# Designing a minibinder for a Sulfobacillus PadR-family regulator

The target is a PadR-family DNA-binding transcriptional regulator from Sulfobacillus.

Target sequence: MKKEGLLMPNAMEPGRRYQTGKHLEAFILLFIYQQPMHGGAILKRLQDELPPVWIIDSGGVYRLLRDLENQGAVSSSWITEDQGAPKRFYRITDEGIERLKQWAAELRVRRNSMDLFLTWWEEANKSEE

Starting binder: SRPVTMEDVEEMLKTEEGRAEFMRTMALVLAARERGPEAERAVQRELGLTPEDVEVMFKGMFDFFFN

Here is the predicted structure of the unmutated complex.
């Protein structure tokens, strides 16, 4: 079928992988809330634990971390071990905890909206039967 | 009959009632799409939507879920 107008660019095709967006911020904050982590560990955890259909690129993750720090939601410090290169560790701030609570509320709204969509989708498809 | 803008979608998605109406509209359009382009266009016309309106609404739906 030829496409008319905008299709959802990251959905509706078998085997398709999906670009991620700002919602990744919620997971980053959650991980750092659980424990301080350096950027490489955060990236690895995102890639290992989130759905494999999500594309998690390092540039995007480091940009989100920089944005979160600029907004005061996380802070970082360089930790130099005796024999290794310094690593930037991230900690969540009080503002970051408030941002994480806002994400939890927002994600609940999104989940409820998906449930409504699927309910009406199923009803629309039953009308032919 | 006014064109739907991204601002219209964003405003609609701020309230529980608006989100419900938006998702119902999108579900109807997408269900009709499964039956073919003629069926989709018929549902769009019944809802008072142009193909351009539907394009804006899909973009808004994507932004709502992923951004």
């Amino acid at each position: 079928m030829k496409k008319e107008g905008l299709l959802m660019p990251n959905a509706m095709e078998p085997g398709r992988r999906y670009q991620t967006g700002k919602h990744l911020e919620a997971f980053i904050l959650l991980f750092i809330y659980q424990q301080p982590m350096h950027g490489g560990a955060i990236l690895k955890r995102l890639q290992d634990e989130l759905p494999p259909v999500w594309i998690i690129d390092s540039g995007g993750v480091y940009r989100l971390l920089r944005d979160l720090e600029n907004q005061g939601a996380v802070s970082s410090s360089w930790i130099t071990e005796d024999q290794g290169a310094p690593k930037r560790f991230y900690r969540i701030t009080d503002e970051g905890i408030e941002r994480l609570k806002q994400w939890a509320a927002e994600l609940r709204v999104r989940r409820n909206s998906m449930d409504l969509f699927l309910t009406w989708w199923e009803e629309a498809n039953k009308s032919e039967e | 009959s006014r064109p739907v803008t991204m601002e219209d979608v964003e405003e609609m998605l701020k309230t529980e009632e608006g989100r419900a109406e938006f998702m119902r509209t999108m579900a109807l359009v997408l269900a009709a799409r499964e039956r073919g382009p003629e069926a989709e266009r018929a549902v769009q016309r019944e809802l008072g939507l142009t193909p351009e309106d539907v394009e804006v609404m899909f973009k808004g739906m994507f932004d709502f879920f992923f951004n």

All structures and outcomes here are predicted rather than measured, and real binding may differ.

## 1. P37->Y and F66->N

Q: Would a binder carrying P37->Y and F66->N bind less well than the parent sequence, our best design so far?

A: Yes, far less well, by prediction. Binder P37 in helix 3 has no steady contact, while F66 in helix 4 rests against target H23. The variant cannot be placed confidently. Losing the ring is the likelier cause, though neither mutation is tested alone.

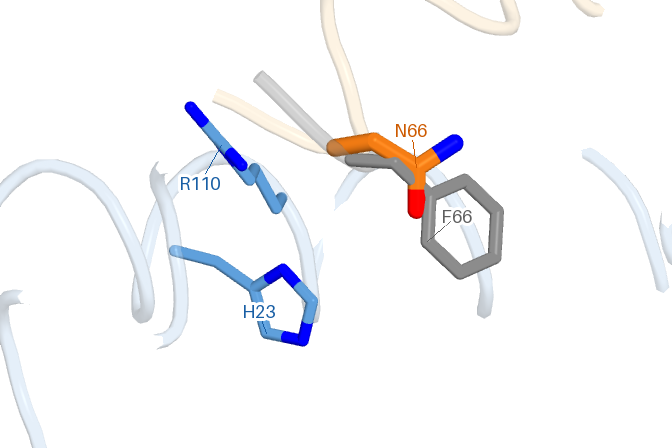
F66->N overlaid on the earlier pose near target H23 and R110, with the old side chain gray, the new orange and target residues blue. Throughout, dashed lines are the polar contacts of just the one model drawn; the discussion ignores those that don't recur across predictions.

## 2. R19->S and N67->Y

Q: Could you tell me whether R19->S with N67->Y improves or spoils binding?

A: The pair badly spoils predicted binding. In the parent sequence, R19 in helix 2 touches target V109, and the terminal N67 hydrogen-bonds to target K22's backbone. No reliable pose remains, and either mutation could be responsible.

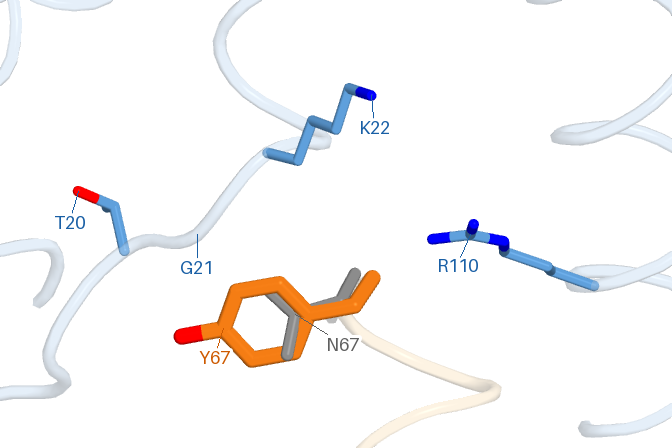
N67->Y overlaid on the earlier pose near target K22 and R110.

## 3. R35->I

Q: R35->I: good idea or bad idea?

A: Bad idea; predicted binding drops sharply. Binder R35 in helix 2 forms a salt bridge with target E128. Isoleucine cannot pair with that charge, which may explain why no convincing complex emerges.

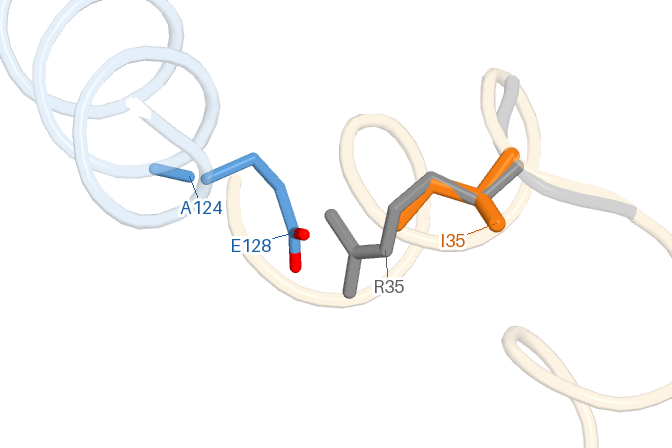
R35->I overlaid on the earlier pose near target A124 and E128.

## 4. A31->H

Q: What is the net effect of A31->H?

A: A gain in predicted binding, and the mutation is kept. Binder A31 in helix 2 touches only target W121. Histidine also reaches target A124, N125 and E128, and hydrogen-bonds to N125's side chain and backbone. This apparently outweighs binder A27 losing contact with target W121.

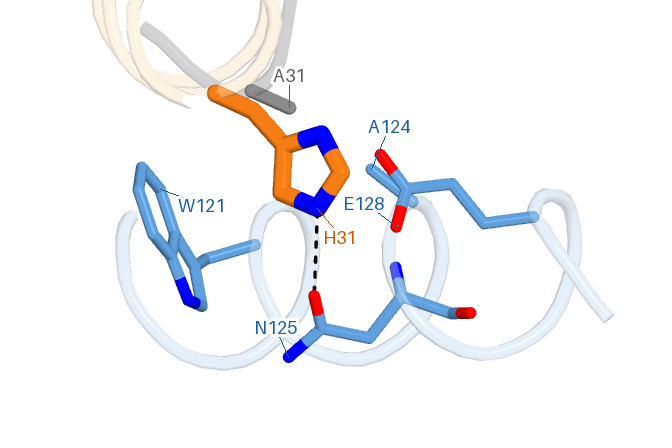
A31->H beside target W121, A124, N125 and E128.

## 5. P51->Y

Q: Would the P51->Y variant bind less well than the parent sequence?

A: No, it is predicted to bind about as well. The pose shifts, but neither residue at this helix 4 position touches the target steadily. Proline stays.

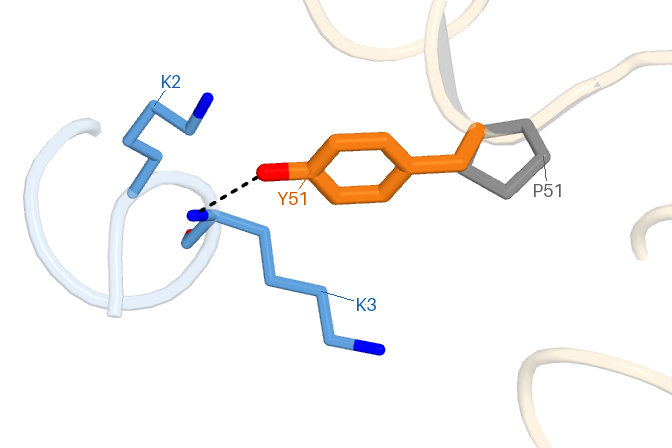
P51->Y near target K2 and K3, with the old binder overlaid on the new pose.

## 6. R24->Q

Q: Could you say whether R24->Q tends to improve or spoil binding?

A: It spoils modelled binding severely. Binder R24 in helix 2 lies against target W120, whereas the variant has no dependable placement. A long, positive side chain probably suits that aromatic ring better than shorter, neutral glutamine.

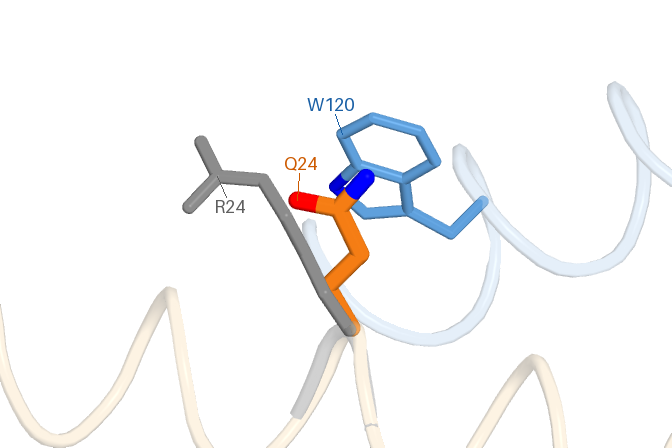
R24->Q overlaid on the earlier pose near target W120.

## 7. E55->Y and F65->I

Q: How about E55->Y with F65->I: good idea or bad?

A: Bad idea; computed binding falls steeply. In binder helix 4, E55 has no steady contact, but F65 meets target R110, S113 and M114. The variant's pose is uncertain. Branched isoleucine may fit this patch poorly, though its effect is not isolated.

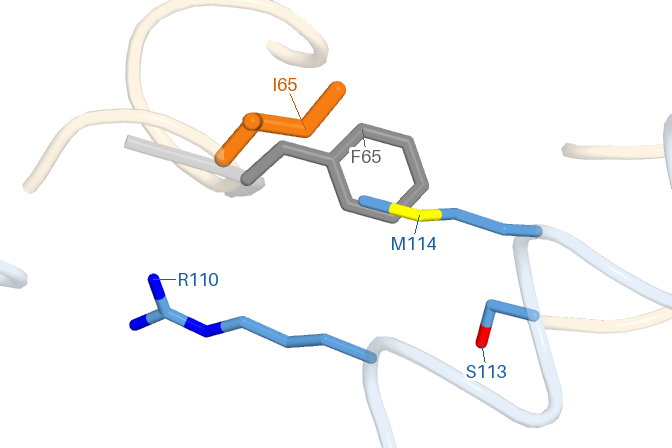
F65->I overlaid on the earlier pose near target R110, S113 and M114.

## 8. N67->W

Q: What does N67->W do to binding overall?

A: It brings a large predicted loss, with no trustworthy pose. Binder N67 hydrogen-bonds to target K22's backbone, and a bulky ring may be unable to take its place. That would also fit the tyrosine in variant 2.

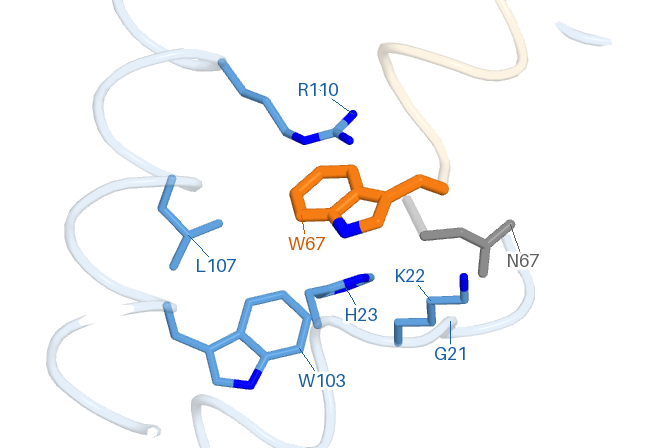
N67->W beside target K22, H23, W103 and R110.

## 9. F64->T

Q: Would F64->T weaken binding relative to the parent sequence?

A: Yes, greatly, in the prediction. Binder F64 in helix 4 lies across target R110 and S113. Small, polar threonine probably cannot cover that surface, and the variant is not placed reliably.

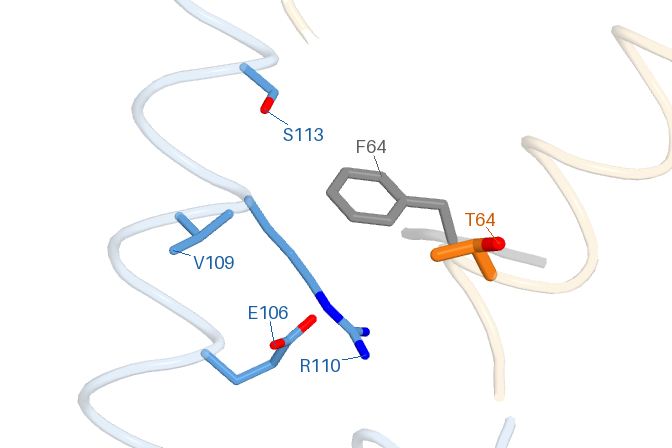
F64->T overlaid on the earlier pose near target R110 and S113.

## 10. F58->L and F62->L

Q: May I ask whether F58->L with F62->L improves or spoils binding?

A: The pair improves predicted binding and is carried forward. In binder helix 4, position 58 trades target P9 for L7, and position 62 trades target Y18 for M8. Smaller hydrophobic side chains may suit the target's N-terminal stretch, but neither mutation can be credited alone.

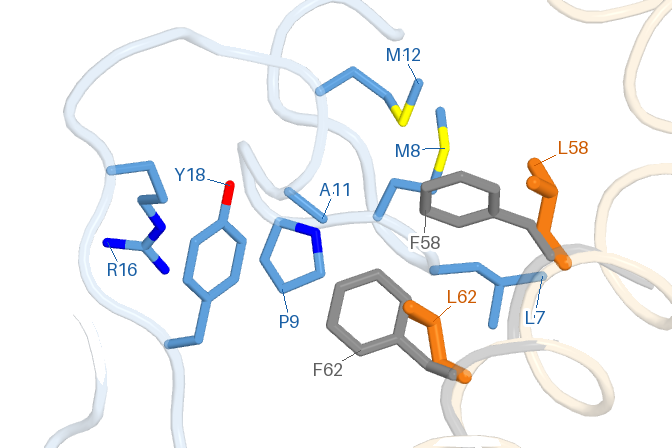
F58->L and F62->L beside target L7, M8, P9 and Y18.

## 11. H31->A

Q: H31->A: good or bad for binding?

A: Bad; expected affinity drops. Alanine retains only the contact with target W121 and loses the hydrogen bond to N125. Farther away, binder F66 loses contacts with target K22 and H23. As in variant 4, histidine's reach seems useful.

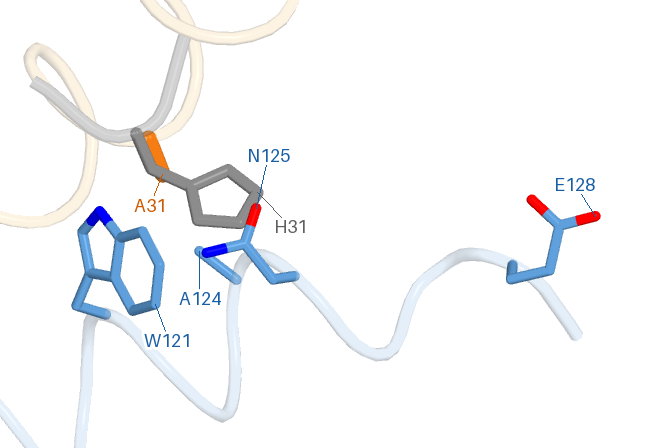
H31->A beside target W121, A124, N125 and E128.

## 12. H31->P

Q: What is the net effect of H31->P on the parent sequence?

A: A large loss in predicted binding, leaving no credible pose. Proline cannot reproduce histidine's hydrogen bond to target N125. It may also distort binder helix 2, which would explain why it fares worse than alanine.

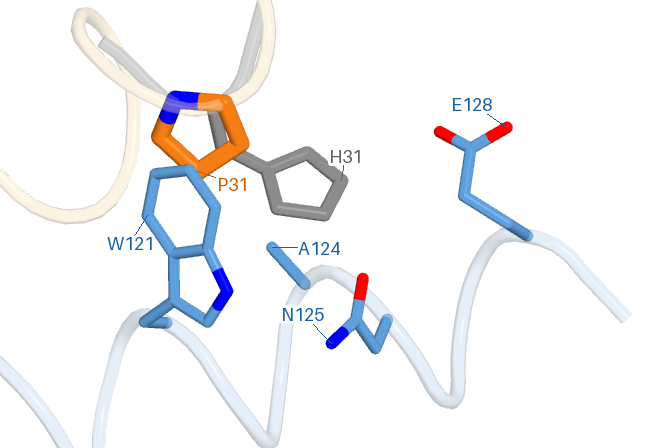
H31->P overlaid on the earlier pose near target W121 and N125.

## 13. R19->A

Q: Would the R19->A variant bind less well?

A: Yes, it is predicted to bind far less well, and its placement is unclear. Alanine may be too short to reach target V109 as binder R19 does, though that contact hardly explains so large an effect.

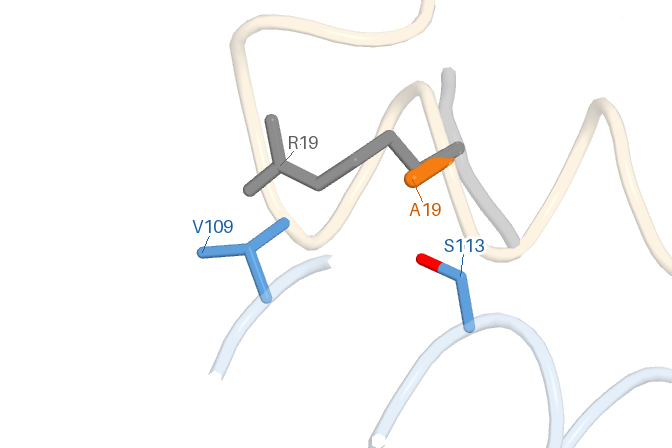
R19->A beside target V109 and S113.

## 14. R19->E

Q: Please tell me, does R19->E improve or spoil binding?

A: It greatly spoils computed binding, again without a reliable pose. Glutamate is longer than alanine but reverses arginine's charge. Together with variants 2 and 13, this suggests that arginine's length, charge or both matter beside target V109.

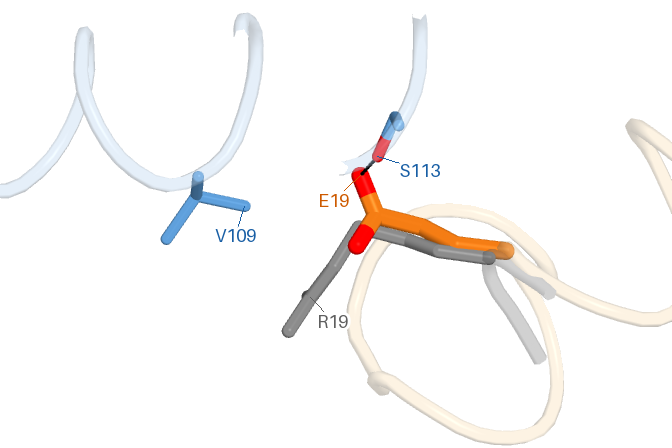
R19->E beside target V109 and S113.

## 15. A20->R and F65->M

Q: A20->R plus F65->M: good idea or bad?

A: Good idea; predicted affinity rises, and both are kept. In binder helix 2, A20 only grazes target L116 and W120, while arginine settles against L116. Binder M65 keeps the backbone hydrogen bond to target R110 but packs against M114 alone.

Binder M23, M61 and F64 now reach target M114 too, although binder L62 loses target M8. Flexible, unbranched methionine may let its neighbours close in where isoleucine would not, but either mutation could supply the gain.

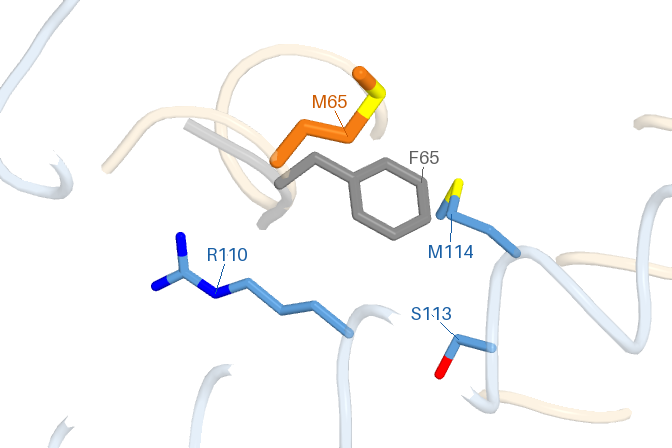
F65->M beside target R110, S113 and M114.

## 16. A27->K and L30->V

Q: What is the net result of A27->K with L30->V?

A: A large loss in modelled binding, with no convincing placement. In binder helix 2, A27 sits against target F117 and W120, and binder L30 also meets F117. Lysine may crowd these rings, or valine may fall short of them; the pair leaves this unresolved.

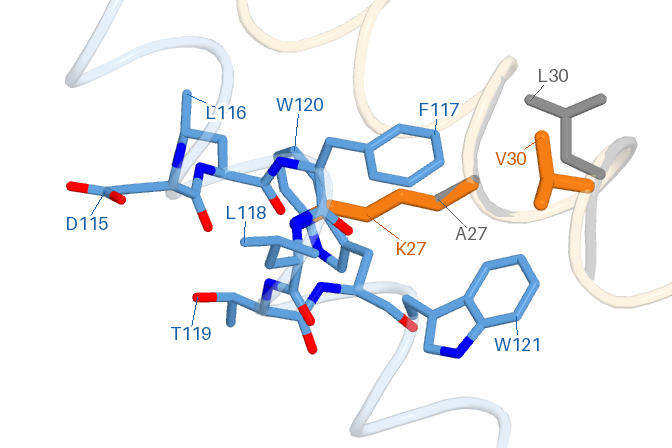
A27->K and L30->V overlaid on the earlier pose near target F117, W120 and W121.

## 17. L62->Y

Q: Would the L62->Y variant bind less well than the parent sequence?

A: No, it is predicted to bind better, and the mutation is kept. Binder L62 has no steady contact by now, whereas tyrosine touches target A11 and hydrogen-bonds to Q19's backbone. Its hydroxyl, which leucine and the earlier phenylalanine both lack, plausibly helps engage this target loop.

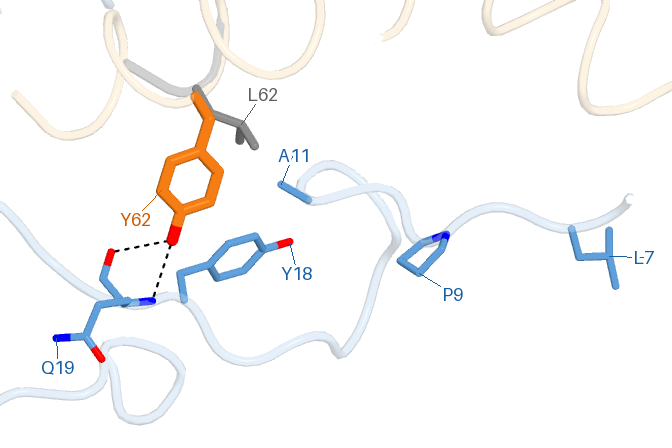
L62->Y beside target A11, Y18 and Q19.

## What this target wants from a binder

The best design is variant 17, predicted to bind far better than the start. It carries A20->R, A31->H, F58->L, F62->Y and F65->M.

Final sequence: SRPVTMEDVEEMLKTEEGRREFMRTMALVLHARERGPEAERAVQRELGLTPEDVEVMLKGMYDFMFN

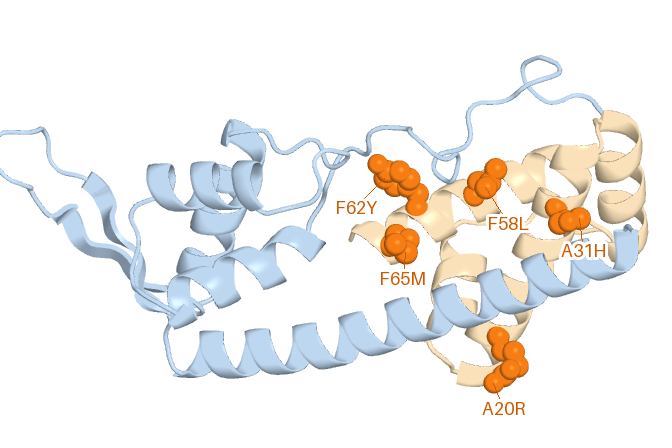
The final complex, with the target pale blue, the binder pale orange and side chains that differ from the start as orange spheres.

The predictions favor a hydrophobic centre, with binder M23, M26, A27, L30 and M61 gathered around target F117. Along helix 2, they favor arginines at 19, 24 and 35, facing target V109, W120 and E128 respectively, and histidine at 31 to hydrogen-bond with target N125.

Toward the binder's C-terminus, they favor tyrosine at 62 and asparagine at 67 for hydrogen bonds to the target backbone, along with phenylalanine at 64 and probably 66. Binder R20, L58 and M65 are supported only as parts of paired mutations.

The predictions argue against shortening the arginines at binder positions 19, 24 and 35, and against alanine or proline at 31, threonine at 64 or a bulky ring at 67. Lysine at 27, valine at 30, isoleucine at 65 and asparagine at 66 also warrant caution, though none is tested alone.